# Minibinder variants against Internal virion protein A

The target is Internal virion protein A: MILTATTPDMLEETVRYISPNDLEEFNKMQAGRDLKATLLKSLGPTSMSIIHNGRVLASGGSNECLWFVTTRWVDTLTPKERVQMLRLLKGHLEVCRATMPADQLSNFVYEHNQPHRRLLDALGARYGFYQEYSPAGFPFRQFWL

Starting minibinder: GMTLREQLKKAIRRFRRTGDYAEFEAALRRIKAANGVTDEEFEAELQAAIKETMAEWVRTKKR

Computed backbone of the complex, before any changes:
């Protein structure tokens, strides 16, 4: 399991196999967006992907705000591999904290995206006081890492 | 001078950068006291300001 700079091909795999909960969150933030085009705009020098057994498990980065999406391949991980993935993300978060402004380690999470919220909790996220409704009319909450 | 709505939006934008709960709560108390509004009026203005700043954030953060 490795963390590496995101290529356009890795991003296309991320889009193709995006986890249902993360696709739901994307669509519930704002209607009428193209997922691939939106993620391509977020691609930049901070973009990283987690590769395991030739598959993209997750992609993310910070382009003015933190973005992170998983693929359905995370559902194939053993408990030990899940711990390995979490350790990798925690280590990378430490690098991000040292190299990025604090407001670039923040975004909104859909209130009912339980897998995403569980990951954020495991990474030590702080959450805003208020549930906020997205432009698409769904409940989100700000987090800071 | 700034309206109640504008004062609230400024405080919310700062909170979005910092995540500082104590500072944000203190700012809300000061804004409410300074503007002489009822609890109901203040809450309505706060919810509108939250909604407007959320839309602004989504437009400006290139997500």

Every structure here is predicted, and every verdict on binding is computed from those structures rather than measured.

## The helices that face the target

If we swap in R17T and I50N, does the binder hold onto the target any differently? Binder R17, in helix 1, rests against target D103, while I50, in helix 3, lies against target Y130 and E132.

Yes, it is predicted to lose much of its hold. No reliable bound arrangement emerges, and neither swap can be blamed alone. The starting design remains the incumbent, the best so far and the base for the next variant.

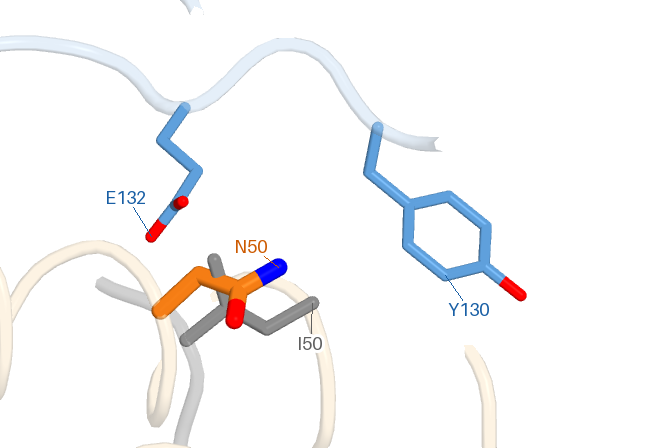
I50N beside target Y130 and E132, with the old side chain gray, the new one orange and target residues blue. Each close-up shows one of several predicted models, with close polar atoms joined by dashes; the discussion ignores those that don't recur across predictions.

Do V58N and K62N damage binding? Binder V58, in helix 3, nestles against target M29, Q30 and P135, while K62, in the tail, only grazes target S42 and E64.

They do; predicted binding suffers badly, and the binder's placement becomes uncertain. A polar amide may suit valine's largely nonpolar surroundings poorly, though K62N could contribute too.

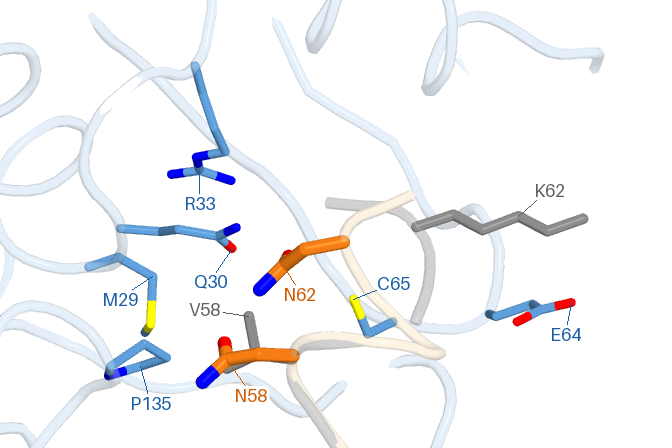
V58N and K62N with target M29, Q30, E64 and P135.

In what direction, if any, would I50R move binding? The binder's isoleucine lies against target Y130 and E132.

Predicted binding stays about where it was, and the swap is not kept. R50 forms a salt bridge with target E132. Elsewhere, binder R63 gains one with target E64, and binder R16 loses a hydrogen bond to target Q142. Charge pairing may roughly repay the lost packing.

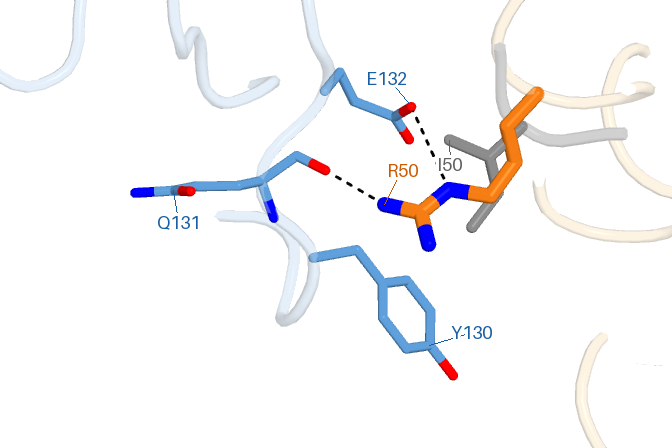
I50R with target Y130, Q131 and E132.

Do T18Y and Q47P compromise recognition of the target? Binder T18, in helix 1, brushes target R126 and W144, and Q47, in helix 3, has no lasting contact.

No, modelled recognition is essentially unaffected, and the incumbent stays. The tyrosine skims the same residues, and the proline remains out of contact. Proline usually strains a helix, but no cost shows here.

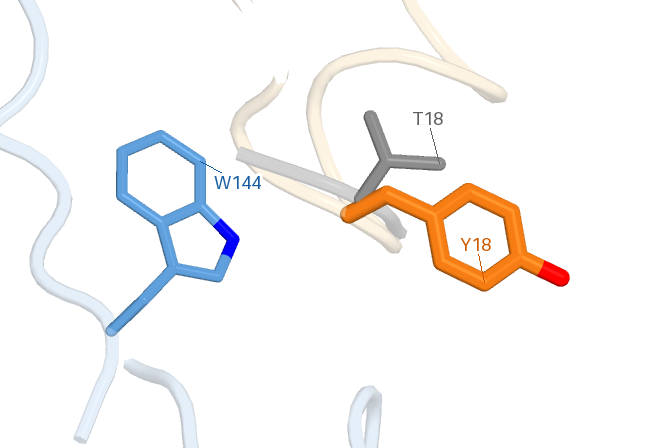
T18Y near target W144.

Suppose someone swaps in R16T and K61R. Is that an upgrade? Binder R16, in helix 1, forms a salt bridge with target E132 and backbone hydrogen bonds with target Q142 and W144, and it lies against Q142 with a further hydrogen bond. Binder K61, in helix 3, touches target E64 and C65 and hydrogen-bonds to the E64 backbone.

No, it is a steep predicted downgrade, with no dependable complex. K61R preserves a charge whereas R16T removes one, making R16T the likelier cause, though the pair cannot prove it.

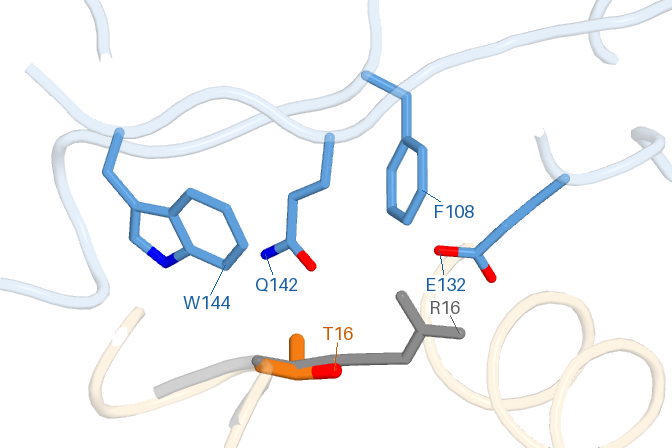
R16T, laid onto the incumbent's pose, with target F108, E132, Q142 and W144.

With Y21I, does the binder hold on any differently? Its Y21, in helix 2, leans on target F129 and hydrogen-bonds to the backbone of target Y127.

Not really; the predicted hold is much as before, so the incumbent stands. I21 still meets F129 without the hydrogen bond, suggesting that nonpolar contact suffices here. Binder F15 also picks up target Y130, while binder R16 loses a hydrogen bond to target Q142.

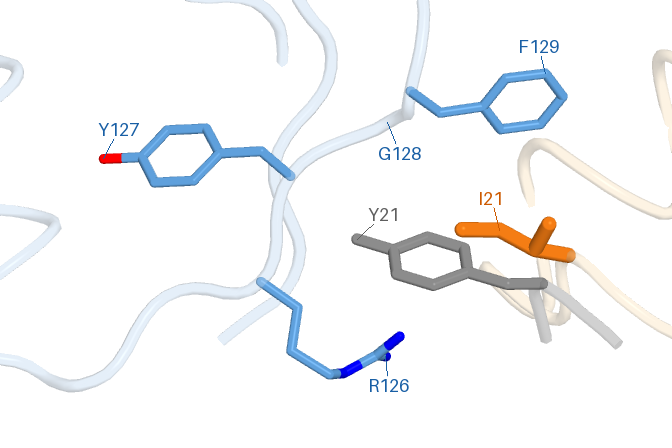
Y21I with target R126, Y127, G128 and F129.

## The end of helix 1 and the target's strands

Does R16I damage binding? It replaces the binder arginine that pairs with target E132 and bonds to target Q142 and W144.

It does; computed binding suffers severely, and no convincing placement remains. This swap isolates the position. Isoleucine is short, branched and uncharged, so the loss probably reflects arginine's missing reach and charge.

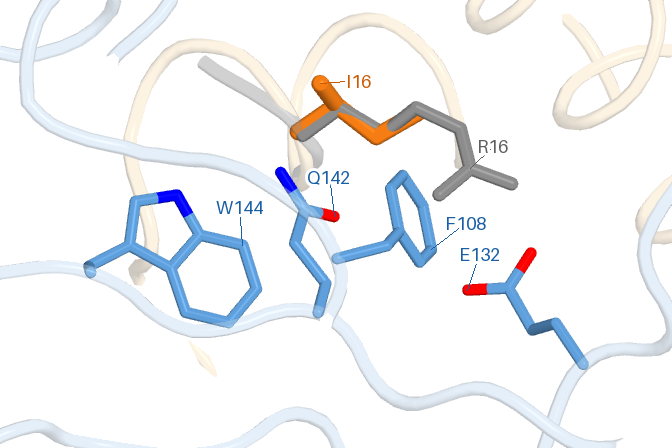
R16I, laid onto the incumbent's pose, with target F108, E132, Q142 and W144.

Which way, if any, would F15Y move binding? Binder F15, in helix 1, sets its ring against target G128 and W144.

Sharply upward, in the prediction, and this variant becomes the incumbent. Y15 hydrogen-bonds to the backbone of target F129 and sits against target Y130 and W144, although binder R16 gives up a hydrogen bond to target Q142. The added hydroxyl probably supplies a polar anchor that phenylalanine cannot.

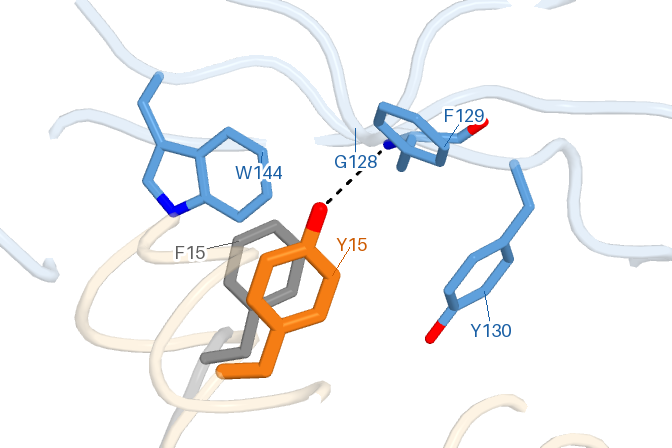
F15Y with target G128, F129, Y130 and W144.

Do M54N and W57V compromise recognition? Both lie in binder helix 3, where M54 contacts target M29, F108 and S134, and W57 covers target C65, N107 and F108.

Yes, predicted recognition is heavily compromised, leaving no trustworthy complex. Both replacements are smaller, and one is polar, so together they probably strip away the nonpolar cover over target F108.

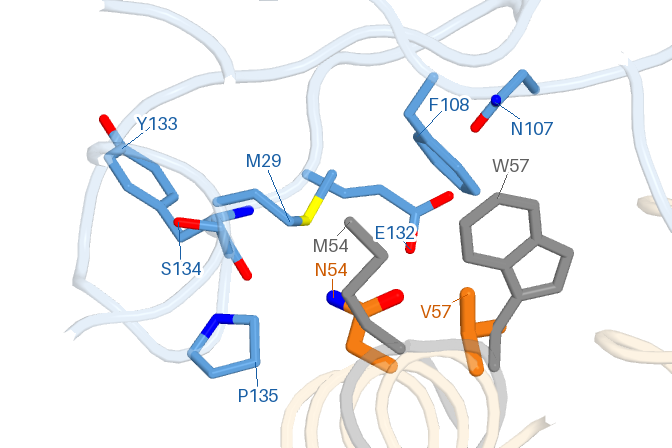
M54N and W57V, laid onto the incumbent's pose, with target M29, N107, F108 and S134.

Would R16S be an upgrade? In this incumbent, binder R16 still has its salt bridge to target E132 and its backbone bonds to target Q142 and W144.

No, it is a large modelled downgrade, and the binder finds no clear seat. Serine can form hydrogen bonds, but polarity without length or charge appears insufficient.

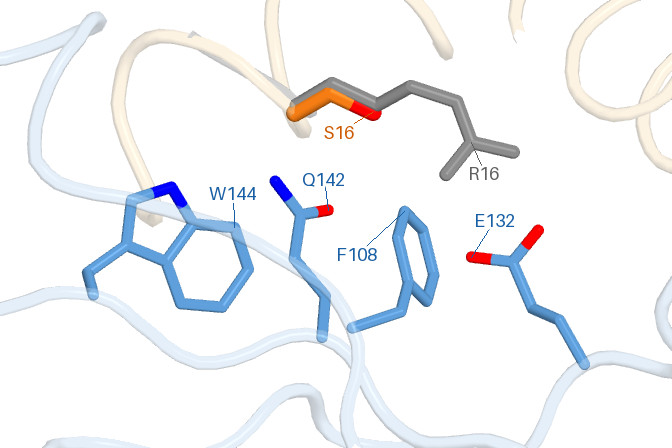
R16S, laid onto the incumbent's pose, with target F108, E132, Q142 and W144.

If we swap in R17K, does the hold change? The binder's R17 rests against target D103.

Not really; it is predicted to be about the same, and the incumbent stays. Lysine keeps the D103 contact, plausibly because it too is long and positive. Binder R63 gains a backbone hydrogen bond to target S42, and binder W57 slips off target N107.

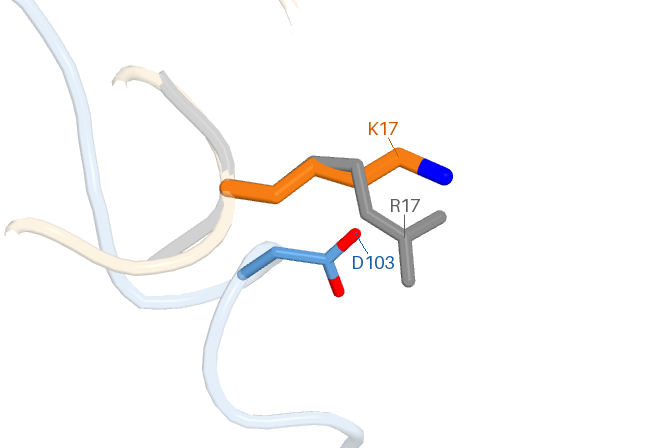
R17K beside target D103.

Do R16P and R17A damage binding? These binder arginines engage target E132, Q142 and W144 from position 16, and target D103 from position 17.

They do; expected binding suffers greatly. The contacts shift, with P16 against target G128, F129 and W144, and A17 touching W144 and making a backbone hydrogen bond to target R126. Despite some new packing elsewhere, the salt bridge is gone, and binder Y15 loses its hydrogen bond and packing. Proline may also distort the end of the helix.

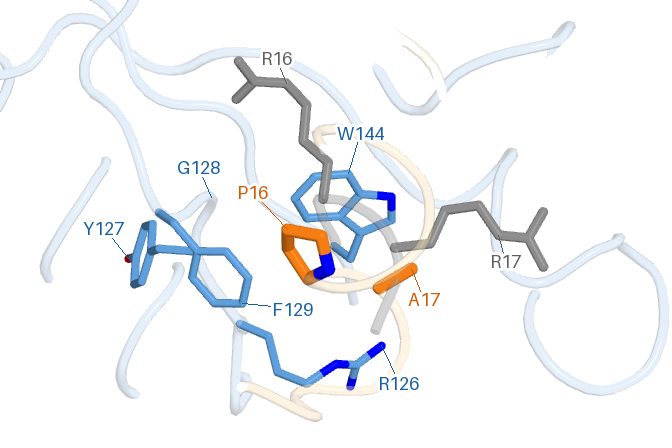
R16P and R17A, with the old binder laid onto the new pose, near target R126, G128, F129 and W144.

In what direction, if any, would Y15R move binding? Binder Y15 bonds to the backbone of target F129 and touches target Y130 and W144.

Neither; computed binding roughly stays put, and tyrosine is retained. R15 trades those contacts for a salt bridge with target E132, while several other contacts rearrange. This suggests that position 15 can be anchored by more than one kind of polar interaction.

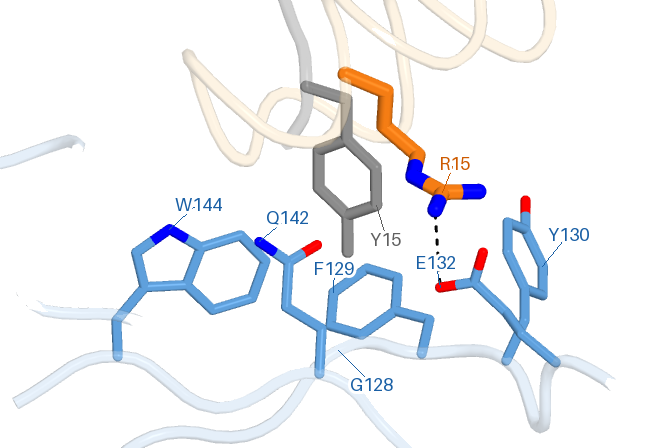
Y15R with target F129, Y130, E132 and W144.

Do Y15Q and I50Y compromise recognition? Binder Y15 engages target F129, Y130 and W144, and binder I50 meets target Y130 and E132.

Yes, modelled recognition is compromised. Q15 only brushes target Q142 and W144, and Y50 keeps E132 but not Y130, although binder Y21 now reaches that ring. Unlike arginine, glutamine finds no substitute anchor, which may explain the drop, but I50Y could share the blame.

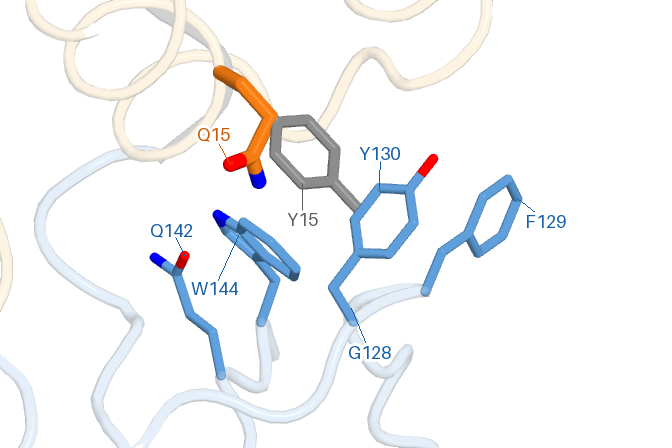
Y15Q with target F129, Y130, Q142 and W144.

Suppose someone swaps in R16Y. Is that an upgrade on the binder arginine's ties to target E132, Q142 and W144?

No, the prediction is a major downgrade, without a settled bound position. Tyrosine offers bulk and a hydroxyl, so the result strengthens the inference that positive charge matters here.

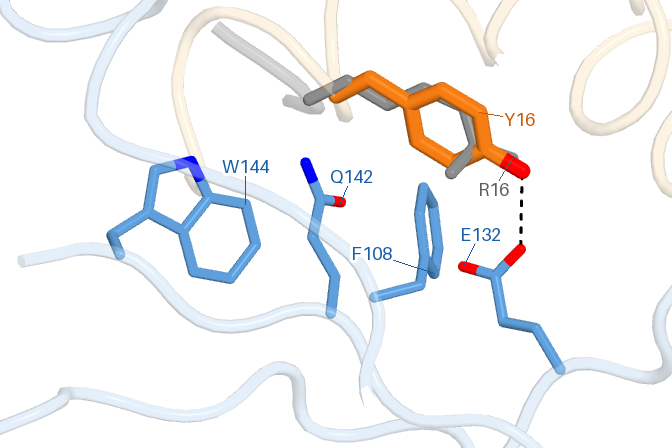
R16Y with target F108, E132, Q142 and W144.

## Helix 3, the tail and the neighbouring helices

With R16S and W57T, does the binder hold on differently? Its R16 engages target E132, Q142 and W144, and its W57 covers the patch around target F108.

Yes, its predicted hold weakens drastically, and no credible complex emerges. R16S alone already causes a large loss, so this says little about W57T.

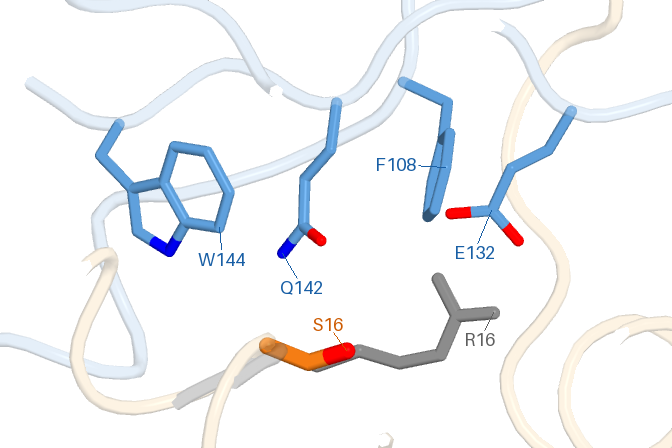
R16S, laid onto the incumbent's pose, with target F108, E132, Q142 and W144.

Do K61F and R63D damage binding? Binder K61 touches target E64 and C65 and bonds to the E64 backbone, while R63, at the binder's tip, just grazes target K41.

They do; predicted binding suffers. F61 keeps only C65, and D63 has no stable partner. The lost hydrogen bond may matter, as may a more negative tail near acidic target E64, but the two effects cannot be separated.

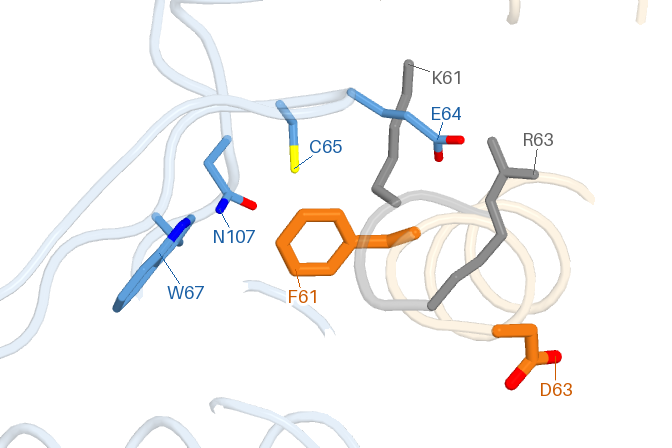
K61F and R63D with target E64, C65, W67 and N107.

Which way, if any, would R16V and R17L move binding? Binder R16 ties into target E132, Q142 and W144, and binder R17 lies against target D103.

Far downward, by prediction, with the binder's position left unresolved. Two nonpolar side chains seem a poor match for these acidic partners, though losing R16 could be enough by itself.

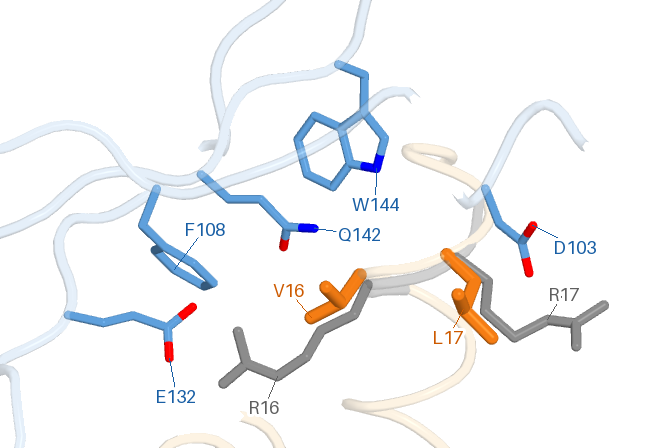
R16V and R17L, laid onto the incumbent's pose, with target D103, E132, Q142 and W144.

Do R17K and F24H compromise recognition? Binder R17 touches target D103, and F24, in helix 2, lies against target Y130.

No, predicted recognition improves greatly, and both swaps enter the incumbent. K17 keeps D103, while H24 stays against Y130 and adds a hydrogen bond to it. Binder R16 regains its hydrogen bond to target Q142, and binder R63 touches target M29 and bonds to target N107, which binder W57 leaves. Since R17K alone changes little, F24H probably drives the gain by combining ring packing with a polar bond, although it is never tried without K17.

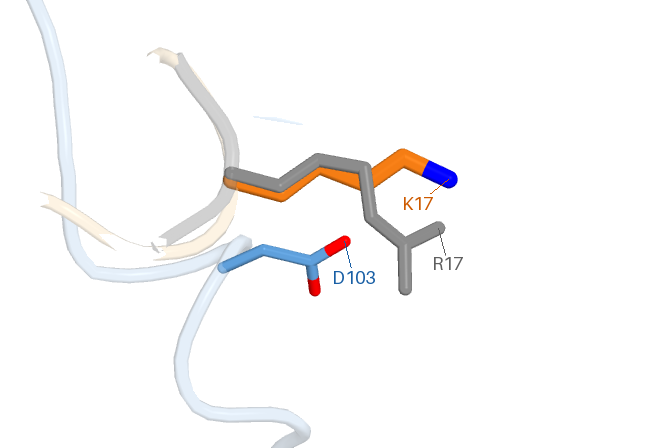
R17K beside target D103.

## The whole interface

The best design overall carries F15Y, R17K and F24H, and is predicted to bind far better than the start: GMTLREQLKKAIRRYRKTGDYAEHEAALRRIKAANGVTDEEFEAELQAAIKETMAEWVRTKKR

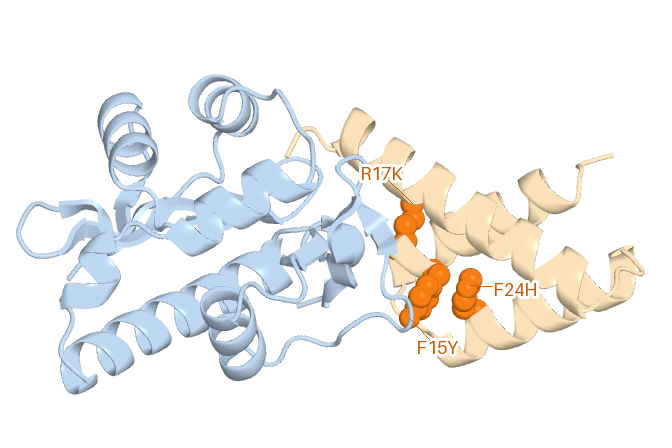
The final complex, with the target pale blue, the binder pale orange and side chains that differ from the start as orange spheres.

The predictions favor arginine at binder position 16, reaching target E132 beside Q142 and W144. Every variant that replaces it fares far worse. They also favor rings that can hydrogen-bond around target F129 and Y130, namely tyrosine at binder position 15, where arginine does about as well, and probably histidine at 24.

Along binder helix 3, the predictions favor keeping nonpolar M54, W57 and V58 over target M29, F108 and P135, followed by positive K61 and R63, although this evidence comes from paired swaps. There is more freedom at binder position 17 (arginine or lysine), 21 (tyrosine or isoleucine) and 50 (isoleucine or arginine). The changes to avoid are removing R16, making the nonpolar face of helix 3 smaller and more polar, and stripping the positive charges from positions 61 and 63 together.